Student: The target is a putative pterin-4-alpha-carbinolamine dehydratase from an unclassified Armatimonadota bacterium, possibly one domain of it: MERRKLDPHEIETMLPTLGGWSYNGEQIRKTFKFGSYKDGLVFAVAVGQLADRMDHHPDLFIGYQRVEVGLNTHDLGGISTFDFELARQIESLV

The starting binder is a nanobody, numbered sequentially along its chain: QVQLVESGGGLVQAGGSLRLSCAASGSISSLDIMGWYRQAPGKQREVVATSFSSGTTTYADSVKGRFTISRDNDKNTVDLQMNNLKPEDTADYYCRAYLVSSGGDVYEYWGQGTQVTVSS

Modelled complex:
Amino acid sequence: MERRKLDPHEIETMLPTLGGWSYNGEQIRKTFKFGSYKDGLVFAVAVGQLADRMDHHPDLFIGYQRVEVGLNTHDLGGISTFDFELARQIESLV
Amino acid sequence: QVQLVESGGGLVQAGGSLRLSCAASGSISSLDIMGWYRQAPGKQREVVATSFSSGTTTYADSVKGRFTISRDNDKNTVDLQMNNLKPEDTADYYCRAYLVSSGGDVYEYWGQGTQVTVSS
């Protein structure tokens, strides 16, 4: 997969393919909800491994029975193909 | 070494039902996440349903209301009850599991797959 910055039209086109993700101008984001606090922690650790494999890491916020995921690519100054690929891999966990 | 073995696939008429089962073999405690994935010919593998050990379940929109995932943590098994099957459900179905160790390492396992064919 080519690692490249996406333009706003590409982001708009790709975002619906993920289900429940939004773009706030800085990151693509989704909140995942769980039936227990522990399930959220397990999810967050699994996301961490996916991120390490890609050498591409999200922001994670672990709240009560929820995990908020935020993705962007700092060195490209925006959203990249890797942000969407990692989001797709994260979606494969749920 | 953990191995995942799927069973229960086969040929079924549209509108019919099948129950898939996945058993983990090897010396393990509870697996943290277990799920079912499918791959139709010429398509990418997609998640069907996921079950977390503490009870959270999720389903792909395309199967919600028709498929039910259930697990037995003592036996490390996960089943997928598939009702009202459609030809578009035809695929190889794979079991996937994650184990998060006490040291924070994550181990991922895949089964070999079981074929489901839904005739019209």

How does it sit?

Tutor: All structures and outcomes here are computed, not measured. The binder's CDR2 meets the target's F34–S36 loop and the helix carrying D39, V42 and F43. CDR1 touches V42, while CDR3 reaches the target's V45, Q49, R53, S92 and L93. The binder's framework residues Y37 and V47 also rest against S92.

Student: The first step mutates the binder's T58, a CDR2 residue lying against the target's V94. Is predicted binding lost with T58→K?

Tutor: No, it's preserved. Lysine still touches V94 and adds a hydrogen bond to the target's K33 backbone, without a clear benefit. The starting design stays.

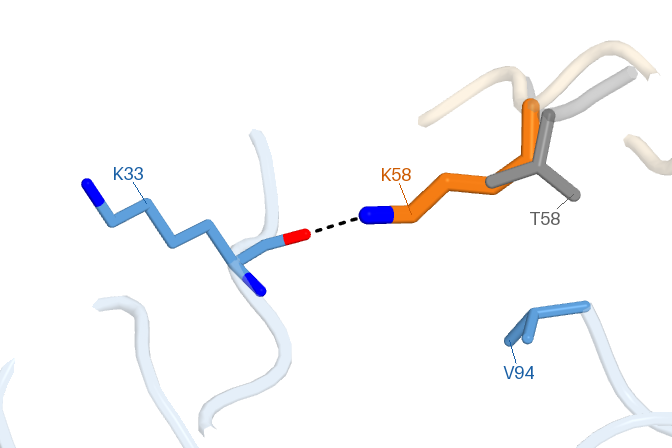
T58→K near the target's K33 and V94, with the old side chain gray, the new one orange and target residues blue. In every panel, a dashed line is a polar contact in that particular model; the description keeps to bonds found in a majority of the models.

Student: The binder's T56, also in CDR2, touches the target's F34 and hydrogen-bonds to D39 and the G35 backbone. Is T56→N a predicted improvement or regression?

Tutor: A large regression, with no reliable placement on the target. Asparagine can hydrogen-bond too, so threonine's compact shape and hydroxyl position probably matter.

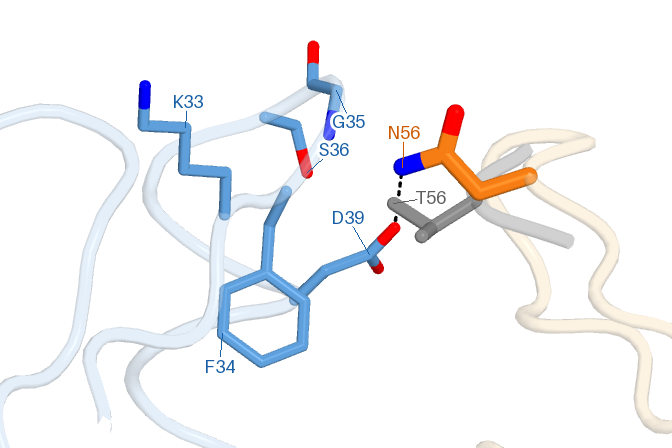
T56→N beside the target's F34, G35 and D39.

Student: Would T56→K, at that same spot beside F34, G35 and D39, change the predicted binding?

Tutor: Yes, it's much weaker, and again the complex is uncertain. A positive charge might seem suited to D39, but long, flexible lysine probably cannot reproduce threonine's close fit.

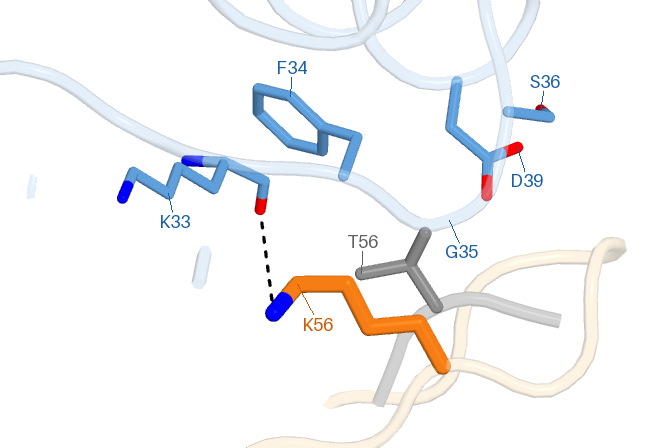
T56→K beside the target's F34, G35 and D39.

Student: The binder's S54 in CDR2 hydrogen-bonds to the target's D39 through both side chain and backbone. Can you tell me whether S54→D improves or worsens modelled binding?

Tutor: It worsens it greatly, leaving no dependable binding geometry. The likely cause is repulsion between the new carboxylate and D39.

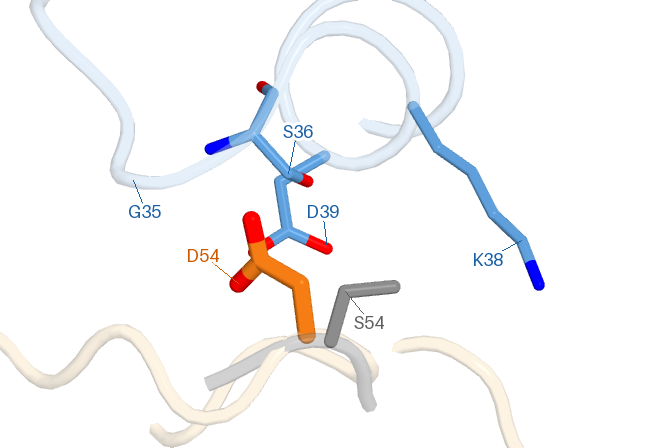
S54→D near the target's K38 and D39, overlaid on the earlier design's pose.

Student: Next, S54→A/T58→S alters the binder's contacts with D39 and V94 together. Is this variant predicted to bind more tightly than the best design so far?

Tutor: No, it's essentially unchanged, so the start stays. Alanine keeps the backbone bond to D39, and serine still touches V94. Elsewhere, the binder's R96 loses its bond to S92 and its V106 leaves V45. The hydroxyl at position 54 looks dispensable.

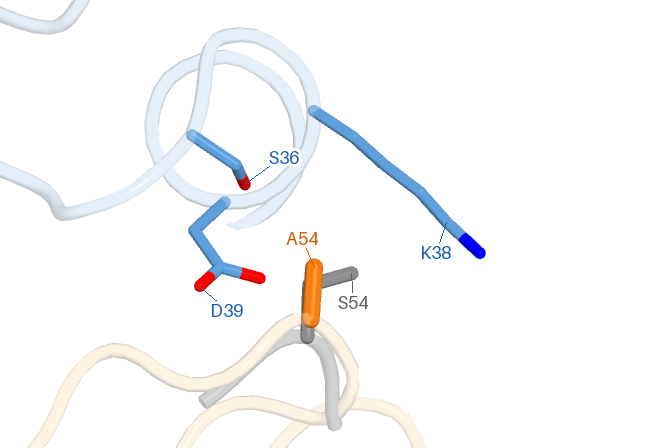
S54→A near the target's S36, K38 and D39.

Student: The binder's F52 in CDR2 nestles among the target's F34, D39, V42, F43 and V94. Is predicted binding lost with F52→P?

Tutor: Yes, it declines sharply, and no convincing complex emerges. Proline probably leaves this largely hydrophobic pocket unfilled, and may also distort the binder's backbone.

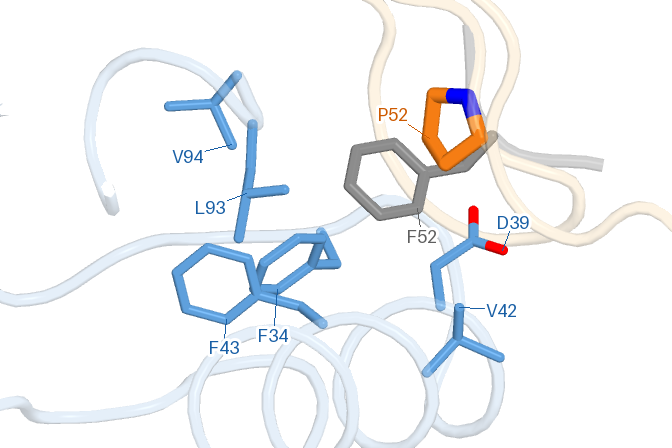
F52→P among the target's F34, V42, F43 and V94, overlaid on the earlier design's pose.

Student: Its neighbor S53 only grazes the target's K38 and D39. Is S53→E a predicted improvement or regression?

Tutor: Neither; it performs on par and isn't kept. Glutamate forms a salt bridge with K38, while the binder's R96 loses its bond to S92. A bridge at the rim may gain little because water competes for both charges.

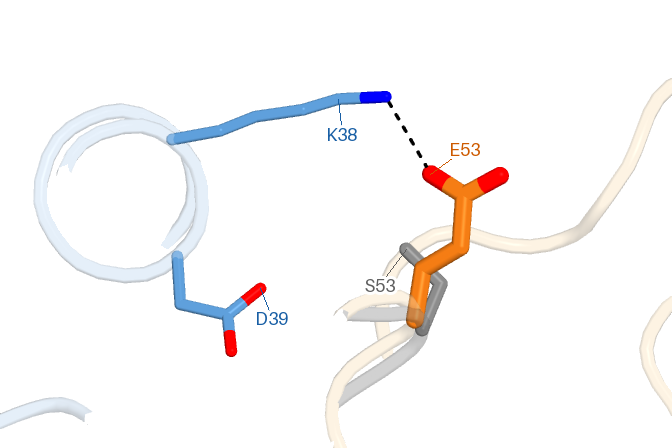
S53→E near the target's K38 and D39.

Student: Would F52→M/T58→Y, replacing the binder's ring in the F34 pocket and its threonine against V94, change the predicted binding?

Tutor: Yes, it's far weaker, with no trustworthy pose. Methionine may fill the pocket less well than a flat ring, or tyrosine may crowd its surroundings. This step cannot separate the two.

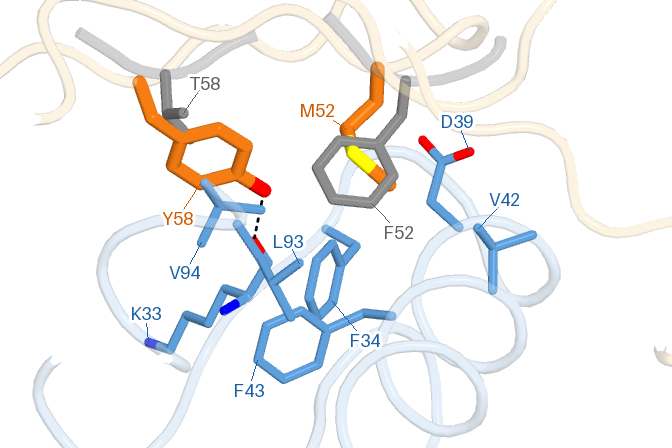
F52→M/T58→Y near the target's K33, F34, V42, F43 and V94.

Student: In the binder's CDR3, R96 hydrogen-bonds to the target's S92, and E108 forms a salt bridge with R53. Does R96→L/E108→D improve or worsen modelled binding?

Tutor: It worsens it. Aspartate keeps the bridge, but leucine makes no consistent contact. Losing the S92 bond may contribute, although it also vanished in earlier neutral variants. Either mutation could be responsible.

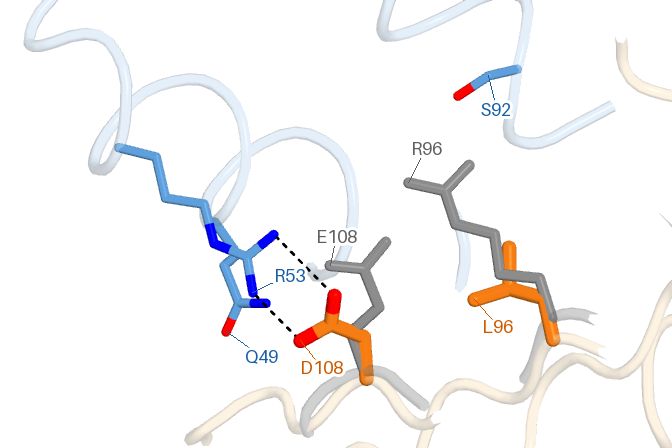
R96→L/E108→D near the target's Q49, R53 and S92.

Student: Back to the binder's S54 and its hydrogen bonds to D39. Is S54→G predicted to bind more tightly than the best design so far?

Tutor: Yes, it binds more tightly in the model and is carried forward. Only the backbone bond to D39 remains, so the contacts don't explain the gain. Glycine may let the turn settle into a shape that serine and alanine adopt less easily.

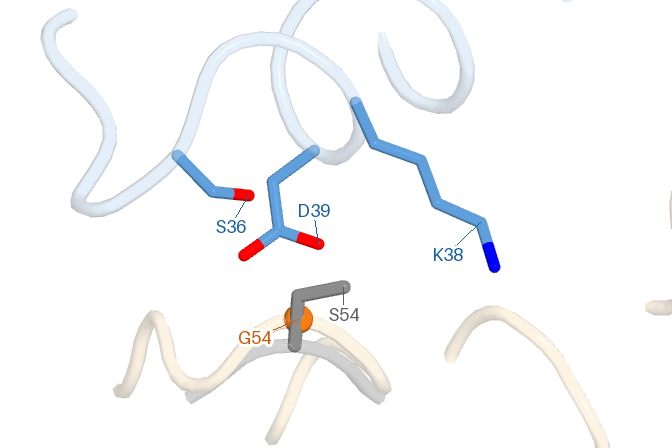
S54→G near the target's S36, K38 and D39.

Student: On that design, the binder's T58 touches the target's V94, and V100 in CDR3 touches V45. Is predicted binding lost with T58→K/V100→I?

Tutor: No, it's gained, and both mutations are kept. Lysine again bonds to the K33 backbone, and isoleucine reaches V42 as well as V45. The binder's T50 gains a bond to the L93 backbone, while its V106 leaves V45. Since T58→K alone was neutral, fuller hydrophobic packing by isoleucine is a plausible cause, but V100→I isn't tested alone.

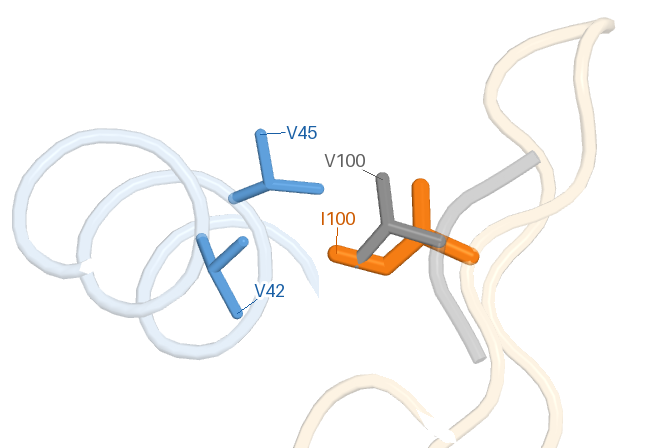
V100→I beside the target's V42 and V45.

Student: The binder's V106 in CDR3 rests against the target's Q49. Is V106→P a predicted improvement or regression?

Tutor: Neither; it's on par and isn't adopted. Proline still touches Q49. The binder's I33 gains contact with L93, and its R96 and Y98 bond to the backbones of S92 and A46, but F52 loses V42. These shifts may offset one another.

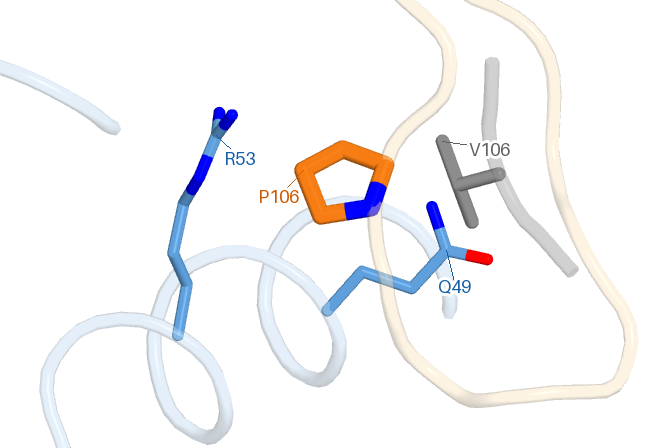
V106→P near the target's Q49 and R53, with the old binder overlaid on the new pose.

Student: The binder's I33 in CDR1 touches the target's V42, and I100 touches V42 and V45. Would I33→R/I100→E change the predicted binding?

Tutor: Yes, it's much weaker, and the binder has no reliable position. Charged groups are probably costly to bury against these valines, though neither mutation can be singled out.

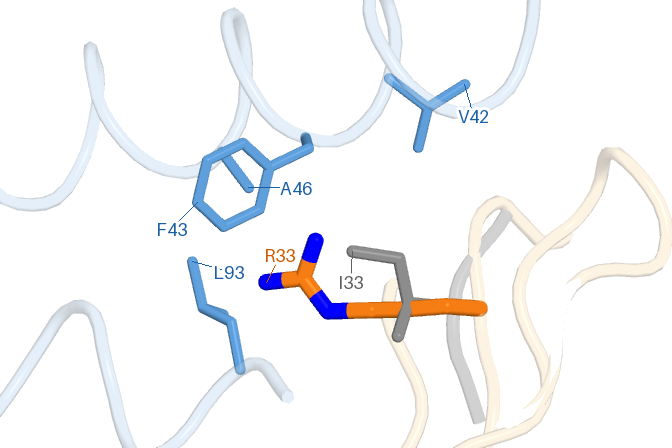
I33→R near the target's V42, F43, A46 and L93, overlaid on the earlier design's pose.

Student: The binder's Y98 in CDR3 now lies against the target's A46 and L93. Does Y98→F improve or worsen modelled binding?

Tutor: It improves it, and this becomes the best design so far. Phenylalanine touches the same residues. It may suit this nonpolar patch because the ring stays while the hydroxyl, which is costly to pull out of water, goes.

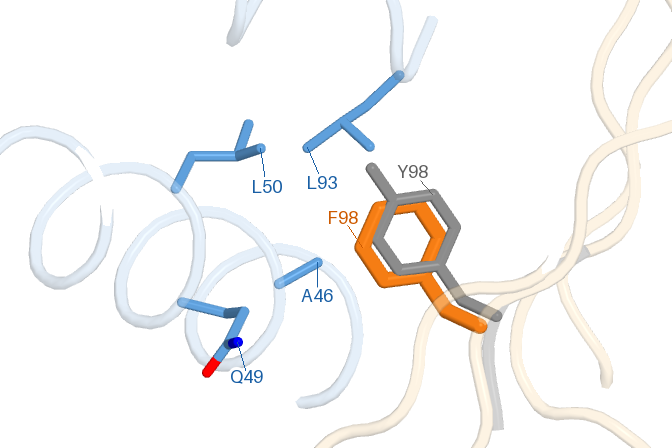
Y98→F near the target's A46, Q49, L50 and L93.

Student: Consider the binder's F52 again, among F34, D39, V42, F43 and V94. Is F52→K predicted to bind more tightly?

Tutor: No, predicted binding is far weaker, with no credible docking. Even with D39 nearby, a charged chain seems a poor substitute for the ring. That fits the other variants lacking F52.

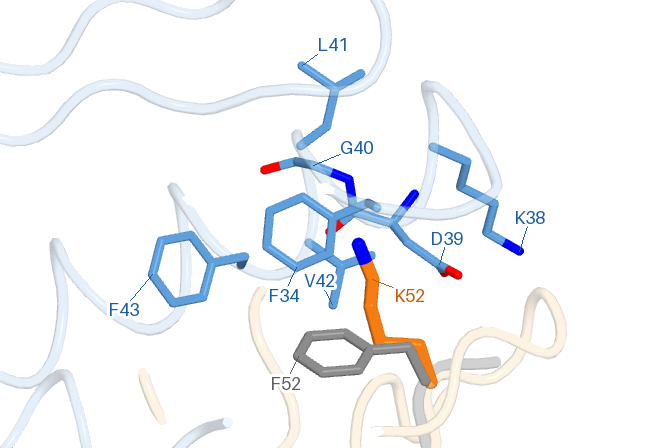
F52→K near the target's F34, D39, V42 and F43, overlaid on the earlier design's pose.

Student: The binder's T56 still touches F34 and bonds to G35 and D39. Is predicted binding lost with T56→H?

Tutor: Yes, it declines steeply. Histidine keeps touching F34 and D39 and retains the backbone bond to D39, but the side-chain bonds to G35 and D39 disappear. The binder's K58 also loses its bond to K33. As with asparagine and lysine, a larger residue apparently cannot do the job of threonine's hydroxyl.

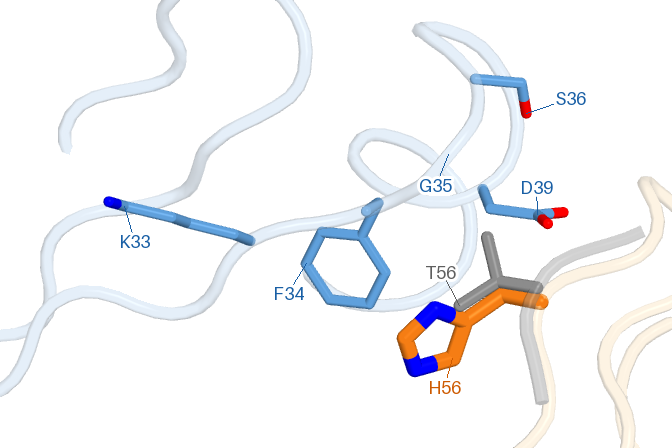
T56→H beside the target's F34, G35 and D39.

Student: The binder's F98 sits against the target's A46 and L93. Is F98→L a predicted improvement or regression?

Tutor: Neither; it's on par, so phenylalanine stays. Leucine only brushes those residues. Meanwhile the binder's V47 reaches V94, V106 gains a backbone bond to Q49, and R96 switches from the side chain of S92 to its backbone. These adjustments may compensate, and a ring here seems optional.

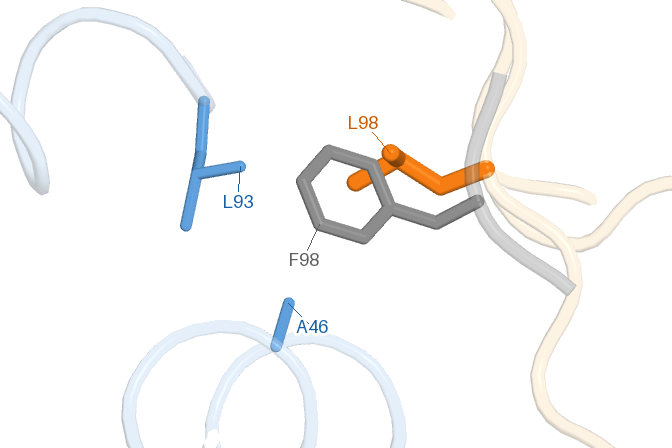
F98→L near the target's A46 and L93.

Student: Which design is best overall?

Tutor: The one carrying S54→G/T58→K/Y98→F/V100→I. It is predicted to bind far better than the start, with a confidently modelled interface.

Its sequence is: QVQLVESGGGLVQAGGSLRLSCAASGSISSLDIMGWYRQAPGKQREVVATSFSGGTTKYADSVKGRFTISRDNDKNTVDLQMNNLKPEDTADYYCRAFLISSGGDVYEYWGQGTQVTVSS

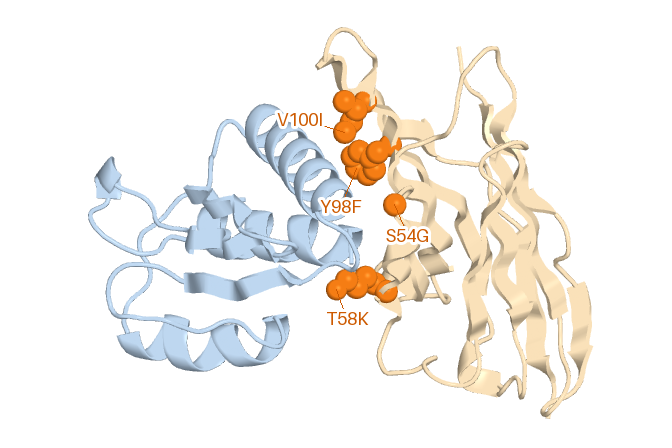
The final complex, with the target pale blue, the binder pale orange and side chains that differ from the start as orange spheres.

Student: What does this target want from a binder?

Tutor: The predictions favor a CDR2 anchored by phenylalanine at 52, in the target's F34, V42, F43 and V94 pocket, and threonine at 56, bonding to G35 and D39. Every variant replacing either fares far worse. Glycine is favored at 54, where the backbone engages D39.

They also favor nonpolar side chains facing the target's helices: isoleucine at binder positions 33 and 100 against V42, with 100 also covering V45, and phenylalanine or leucine at 98 near A46 and L93. The binder's R96 and E108, bonding to S92 and R53, are worth keeping, although their separate roles are unresolved and R96 lies near the like-charged R53. Positions 53, 58 and 106 tolerate some change, but extra hydrogen bonds or salt bridges don't guarantee a gain.

The predictions argue against an acid at 54 beside D39, larger side chains at 56, and charges facing the hydrophobic surface around V42.